The binder covers two kinds of surface on its target, a rhodanese domain-containing protein from Campylobacterota: a largely hydrophobic helix near the N-terminus, and a more polar patch dotted with lysine and arginine.

Target sequence: MKKPMNVLYWVAMIALIFYFAYTKGWILANFDSITAKQAETLLVNDDNVTLLDVRSIPEYKIGHVRGAKLIPLGKLEANLDKLKSDKNKKIIVYCRSGNRSVAASRILEKHGFVPLNVKQGMIGLLGTDLEIVK

Starting two-helix minibinder: SMKELLKAFVDLILGEAEEDILAAIEEAEAEGEITEEQRKEREAETRELISLIRRIYYRMIEAQ

The predicted pose of the binder on its target:
Amino acid sequence: MKKPMNVLYWVAMIALIFYFAYTKGWILANFDSITAKQAETLLVNDDNVTLLDVRSIPEYKIGHVRGAKLIPLGKLEANLDKLKSDKNKKIIVYCRSGNRSVAASRILEKHGFVPLNVKQGMIGLLGTDLEIVK
Amino acid sequence: SMKELLKAFVDLILGEAEEDILAAIEEAEAEGEITEEQRKEREAETRELISLIRRIYYRMIEAQ
Repeated sequence: MKKPMNVLYWVAMIALIFYFAYTKGWILANFDSITAKQAETLLVNDDNVTLLDVRSIPEYKIGHVRGAKLIPLGKLEANLDKLKSDKNKKIIVYCRSGNRSVAASRILEKHGFVPLNVKQGMIGLLGTDLEIVK
Repeated sequence: SMKELLKAFVDLILGEAEEDILAAIEEAEAEGEITEEQRKEREAETRELISLIRRIYYRMIEAQ
């Protein structure tokens, strides 16, 4: 009888679906997500925002949005003191494609910051008029 | 087919997870926390683990 295997299969598939939704910030997210265009608009028009790049140092050196602070995701929670002056600002958070910035936004929200996750990451930001520097 | 669609979904999720892990390993080397030899070893271990997980999901999908 395949019944126990079918239960295991559905549990595994449901777990994978929840993992995927969680990594995309679709569930259990207490922070806002914005498009790359909305991020551009905020950066141009609002003087009370900070831009945070949570990619690796090599990715940052290849190219990043001008004015971005760099704190790689793996070091973010240990380095929140570098953002203490940004507690009263909106923190626009990006990574390469959007997954790491969801995780970063969860860390930031947990510690009282106001993150805005860029859904498309750097990939989307490259489609805006924002200046990319090395 | 439904089975091939599910396999493609598994591949998508595991591919994104693998990319994140490999990026973290490359960052550790860039910061001087591990050597180049350790990076290569950890990247190989990561790829093997992802491959094992993918095979397990594929087998469960085929058993349906």

Every structure and binding verdict here comes from computation, with nothing measured. Each mutant is made from, and compared with, the current lead, initially the starting design.

## Mutant 1: E16D

Problem: Is E16D enhancing, neutral or detrimental for predicted affinity?

Solution: Enhancing, so it becomes the current lead. In the binder's first helix, the shorter Asp16 keeps glutamate's salt bridge to target Lys24 and hydrogen bond to Asn99. Binder Phe9 loses some packing, so the contacts don't explain the gain.

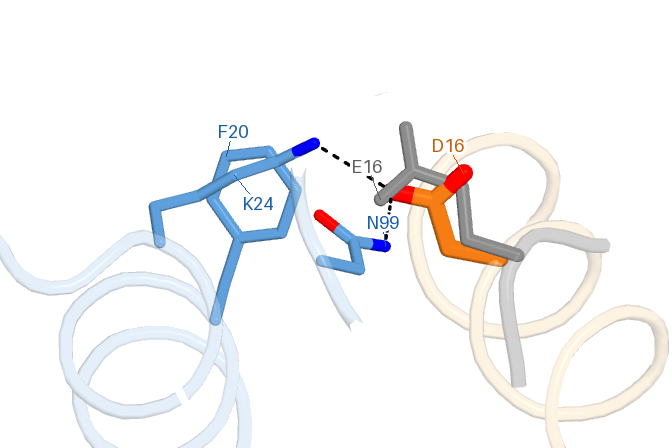
E16D, with the old side chain gray, the new one orange, and target Phe20, Lys24 and Asn99 blue. In every panel, a dashed line is a polar contact in that particular model; the description keeps to bonds found in a majority of the models.

## Mutant 2: Y57L

Problem: What's the call on Y57L: keep, cut or indifferent?

Solution: Cut; predicted binding worsens sharply. Tyr57, in the binder's second helix, lies against target Ala12, Met13 and Leu16 and hydrogen-bonds to the Ala12 backbone. The mutant cannot be placed reliably, plausibly because leucine lacks tyrosine's reach and hydroxyl.

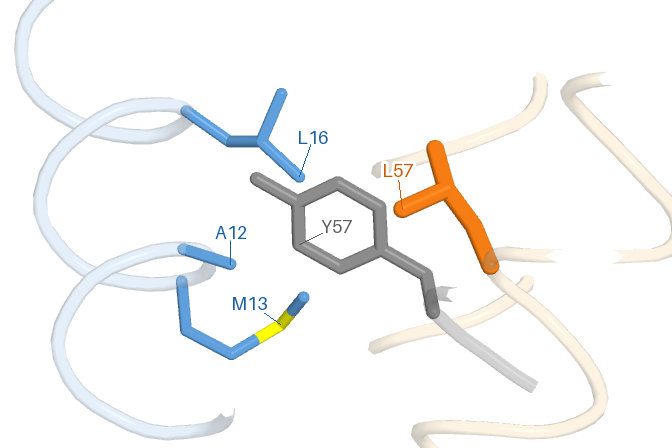
Y57L beside target Ala12, Met13 and Leu16.

## Mutant 3: I61V/Q64R

Problem: Is modelled binding stronger or weaker with I61V/Q64R?

Solution: Much weaker. Binder Ile61 grazes target Tyr9, while the terminal Gln64 rests on that ring and hydrogen-bonds to target Asn6. With no dependable model of the mutant complex, neither substitution can be singled out.

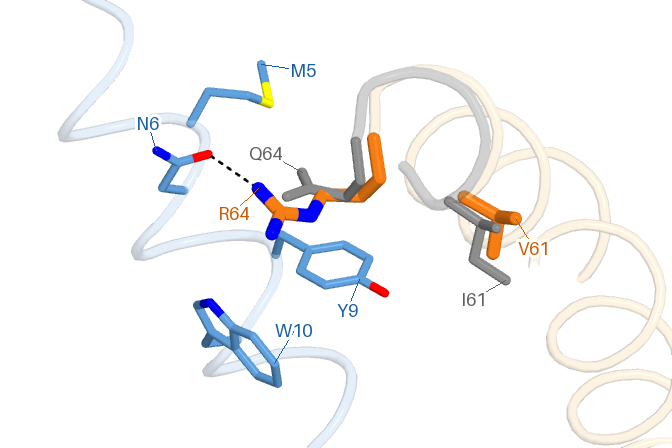
I61V/Q64R near target Asn6 and Tyr9.

## Mutant 4: M60F

Problem: Is predicted binding preserved, improved or reduced following M60F?

Solution: Reduced. The binder's second-helix Met60 nestles among target Leu8, Tyr9 and Ala12. A rigid ring may fit there less easily than flexible methionine, though the mutant's placement is uncertain.

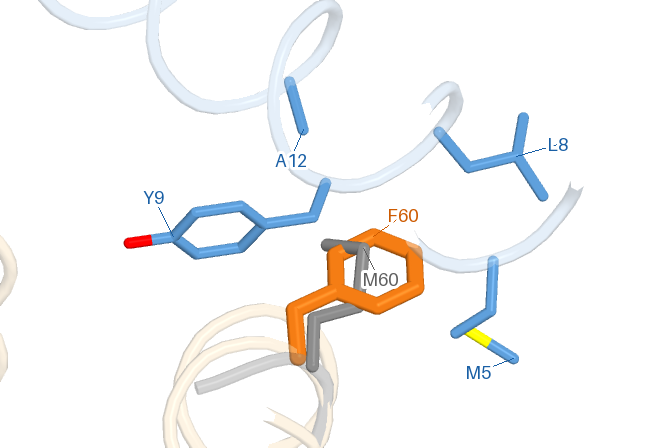
M60F with target Leu8, Tyr9 and Ala12.

## Mutant 5: I13V

Problem: Is I13V likely to gain or lose affinity?

Solution: It is predicted to gain, and is carried forward. Like isoleucine, valine at this first-helix position touches target Leu16, Tyr19 and Phe20. Binder Phe9 regains its packing against target Leu16 and Phe20, perhaps because a smaller neighbour lets it settle.

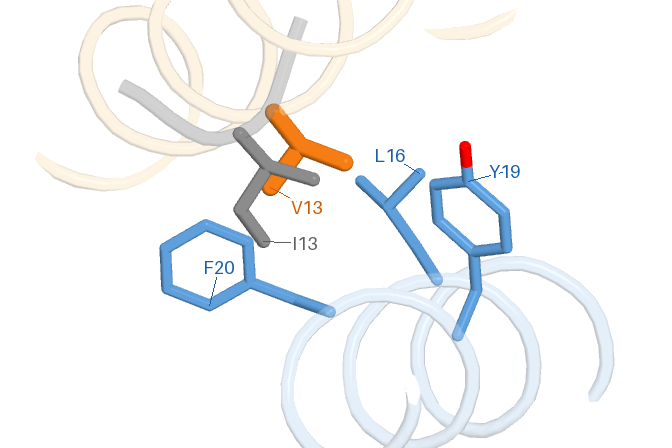
I13V against target Leu16, Tyr19 and Phe20.

## Mutant 6: Y57I/I61F

Problem: How should Y57I/I61F be classed: enhancing, neutral or detrimental?

Solution: Strongly detrimental to predicted affinity. Isoleucine cannot reproduce tyrosine's hydrogen bond to target Ala12, and phenylalanine adds bulk near target Tyr9. Either could hurt, and no convincing bound arrangement emerges.

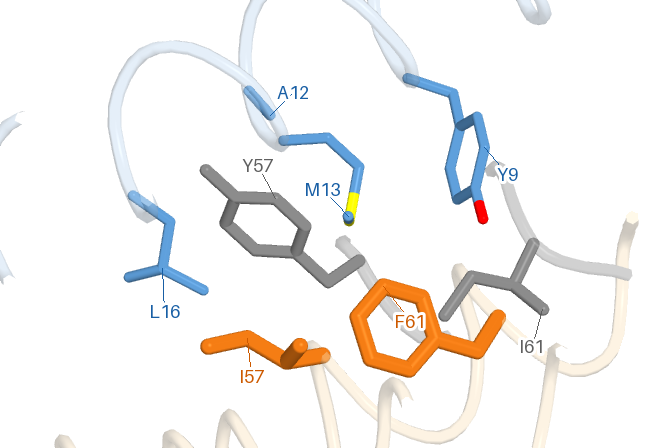
Y57I/I61F beside target Tyr9, Ala12, Met13 and Leu16.

## Mutant 7: Y57E/M60A

Problem: Keep Y57E/M60A, or cut it?

Solution: Cut; computed binding falls steeply. The mutant's geometry is unresolved, but glutamate probably suits hydrophobic target Ala12, Met13 and Leu16 poorly, and alanine lacks methionine's reach toward target Tyr9.

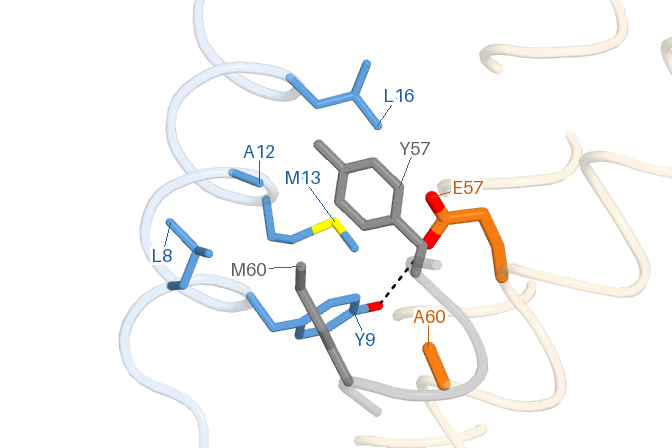
Y57E/M60A with target Tyr9, Ala12, Met13 and Leu16.

## Mutant 8: L12M/D16G

Problem: Which word fits predicted binding for L12M/D16G, stronger or weaker?

Solution: Weaker. In the binder's first helix, Met12 keeps leucine's contact with target Phe20, but Gly16 only brushes target Asn99, where aspartate makes a hydrogen bond. That loss, or glycine's tendency to loosen helices, may contribute, though neither substitution is tested alone.

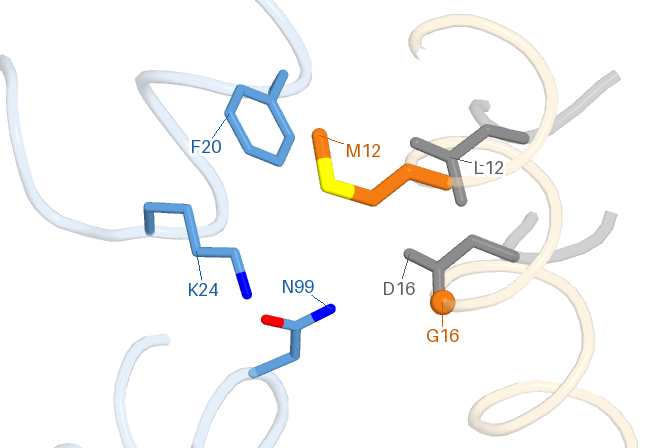
L12M/D16G near target Phe20, Lys24 and Asn99.

## Mutant 9: L12I/Y57L

Problem: Does L12I/Y57L preserve, improve or reduce modelled binding?

Solution: It greatly reduces it. Binder Ile12 still meets target Phe20, but Leu57 merely skims target Ala12 and Met13, without the backbone hydrogen bond. Since Y57L alone also fares badly, it probably suffices to explain the drop.

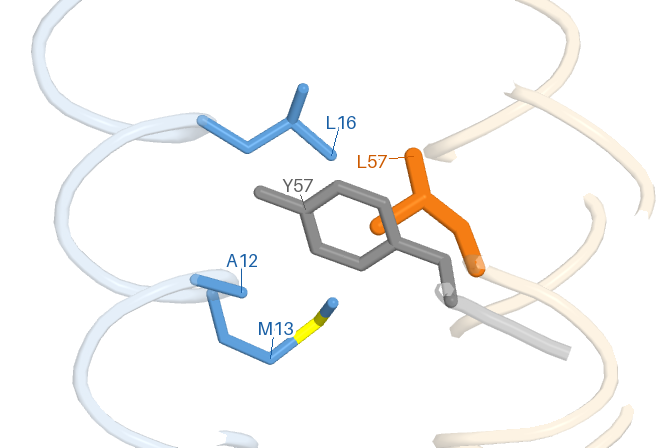
Y57L facing target Ala12, Met13 and Leu16.

## Mutant 10: L12R/M60Q

Problem: Should we expect L12R/M60Q to gain or lose affinity?

Solution: Expect a large loss. Binder Leu12 covers target Phe20, and binder Met60 covers target Tyr9 and Ala12. Charged or polar replacements presumably suit these oily sites less well, but there is no trustworthy structure to check.

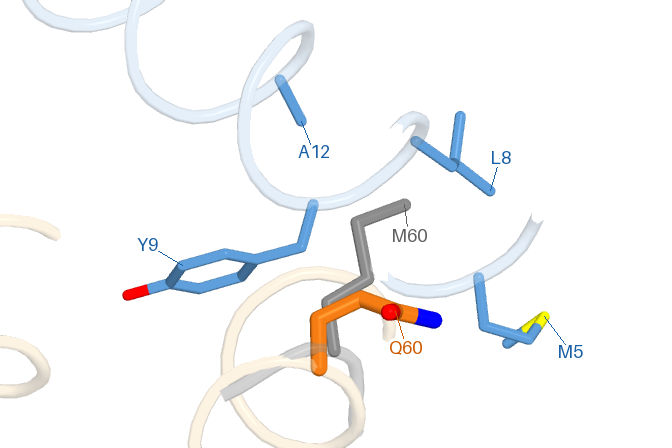
M60Q among target Leu8, Tyr9 and Ala12.

## Mutant 11: L12F/Q64R

Problem: Is the predicted effect of L12F/Q64R enhancing, neutral or detrimental?

Solution: Severely detrimental. The new side chains retain contact with target Phe20 and Tyr9, respectively, while binder Phe9 loses its hold on Phe20. Crowding by the added ring is possible, but Q64R also appears in poorly faring mutant 3, so the cause stays open.

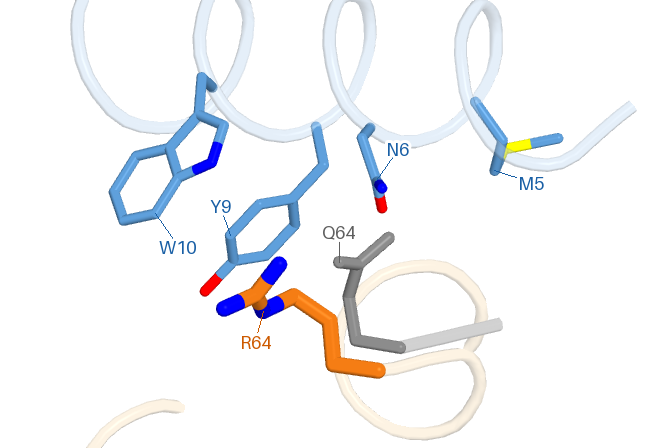
Q64R beside target Asn6 and Tyr9.

## Mutant 12: L6A/E27N

Problem: Is L6A/E27N one to keep or cut?

Solution: Keep; predicted binding improves, making this the current lead. In the binder's first helix, Glu27 only grazes target Pro72, whereas Asn27 packs against target Ser56 and Pro72 and hydrogen-bonds to the Ile57 backbone. Binder position 6 hardly touches the target either way, and binder Ile61 settles onto target Tyr9. Either substitution could contribute.

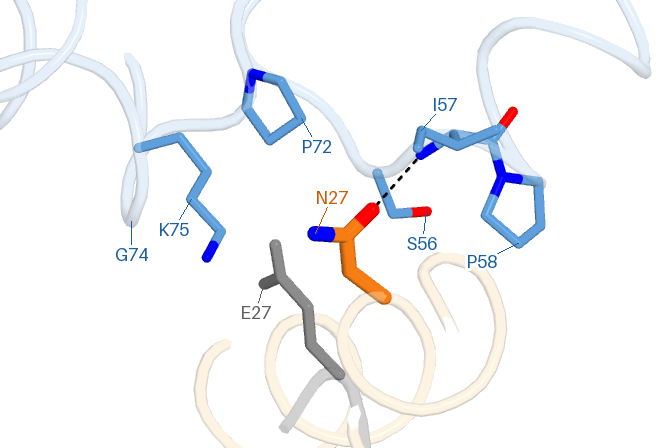
E27N with target Ser56, Ile57 and Pro72.

## Mutant 13: E19D/E31R

Problem: Does E19D/E31R make computed binding stronger or weaker?

Solution: Far weaker. Shortening binder Glu19 breaks its salt bridge with target Arg96, and Arg31, further along the first helix, puts positive charge beside target Lys75. Binder Asp16 and Asn27 also lose their hydrogen bonds to the target. Both substitutions plausibly spoil the charge match.

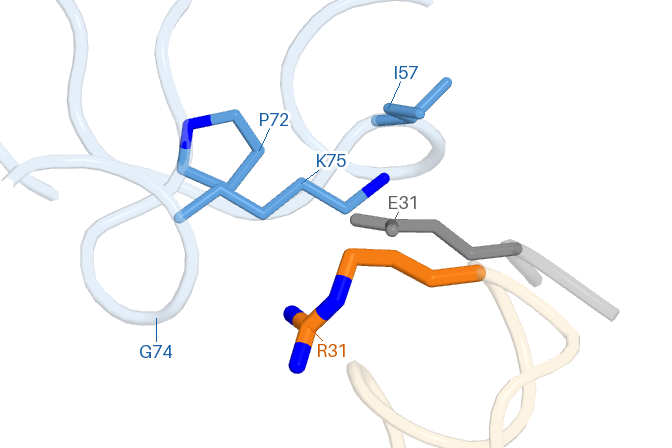
E31R near target Ile57 and Lys75.

## Mutant 14: A23D/N27E

Problem: After A23D/N27E, is predicted binding preserved, improved or reduced?

Solution: Improved, and both substitutions join the current lead. Where alanine makes little contact, the binder's first-helix Asp23 forms salt bridges with target Arg96 and Arg100. The restored Glu27 touches target Pro72 and hydrogen-bonds to the backbone of Gly74 instead of Ile57. Binder Asp16 and Ala17 gain packing, and Asp20 gains a hydrogen bond to target Asn99.

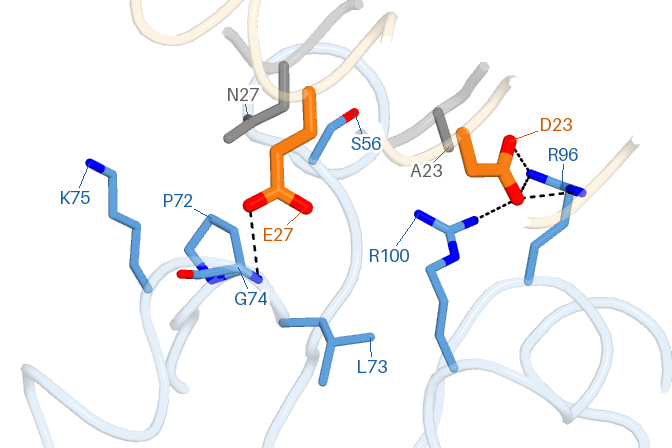
A23D/N27E with target Pro72, Gly74, Arg96 and Arg100.

## Mutant 15: D23A

Problem: Is D23A likely to gain or lose affinity?

Solution: The prediction is a loss. Alanine gives up both salt bridges and makes no lasting target contact, while binder Glu19 and Asp20 lose packing. This single reversal supports a contribution from Asp23 itself.

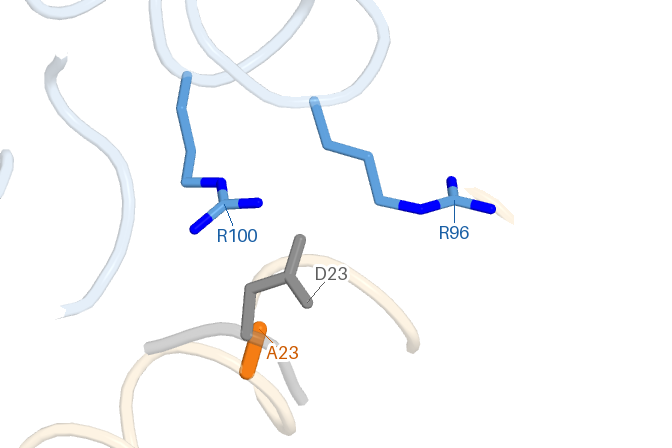
D23A beside target Arg96 and Arg100.

## Mutant 16: A6T/D20A

Problem: Is A6T/D20A enhancing, neutral or detrimental for modelled affinity?

Solution: Detrimental. Binder Thr6 picks up contact with target Met13, but binder positions 20 and 16 both lose hydrogen bonds to target Asn99. The weakened polar network may outweigh the added packing.

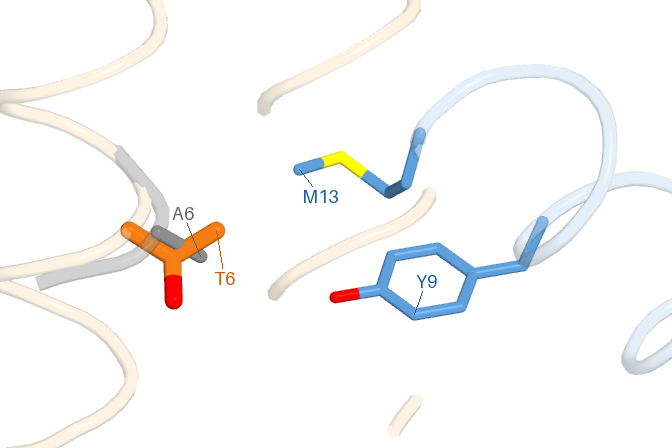
A6T near target Tyr9 and Met13.

## Mutant 17: D23Q

Problem: What about D23Q: keep, cut or indifferent?

Solution: Cut; predicted binding worsens. Neutral glutamine still leans on target Arg100 but forms neither salt bridge. Binder Glu27 pairs with that arginine instead, leaving target Pro72 and Gly74. Together with D23A, this suggests that position 23 benefits from negative charge.

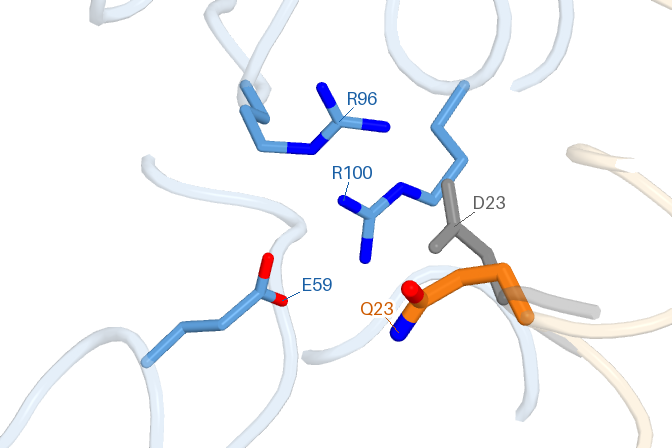
D23Q with target Glu59, Arg96 and Arg100.

## What this target wants

The best design is mutant 14, which differs from the start by L6A/I13V/E16D/A23D. It is predicted to bind far better, with a confidently modelled interface.

Final sequence: SMKELAKAFVDLVLGDAEEDILDAIEEAEAEGEITEEQRKEREAETRELISLIRRIYYRMIEAQ

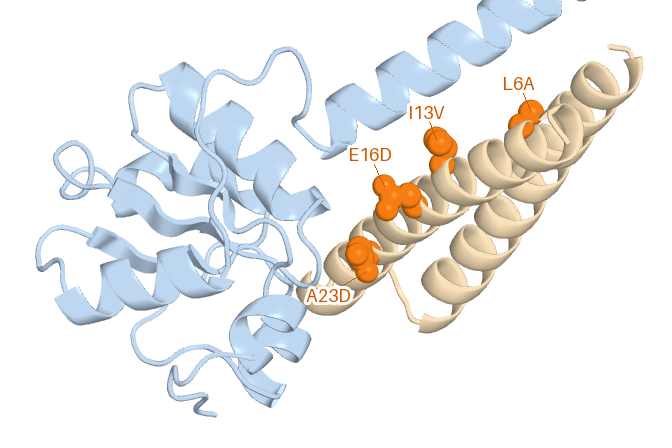
The final complex, with the target pale blue, the binder pale orange, and side chains that differ from the start as orange spheres.

Along the target's hydrophobic helix, the predictions favor nonpolar binder residues Phe9, Val10, Leu12 and a compact Val13 over the patch formed by target Leu16, Tyr19 and Phe20. From the binder's other end, they favor Tyr57 for its ring and its hydrogen bond to the target backbone, flexible Met60 and, less certainly, Ile61 and Gln64 against target Tyr9.

On the polar patch, they favor acids: binder Asp16 and Asp20 around target Asn99, with Asp16 also reaching target Lys24; Glu19 and Asp23 at the target's arginines; and Glu31 and Glu33 near target Lys75. They argue against replacing binder Tyr57, putting phenylalanine at 60 or neutralizing Asp23. Paired substitutions also caution against removing the acids at 16 and 20, shortening Glu19, or placing arginine at 31 or 64.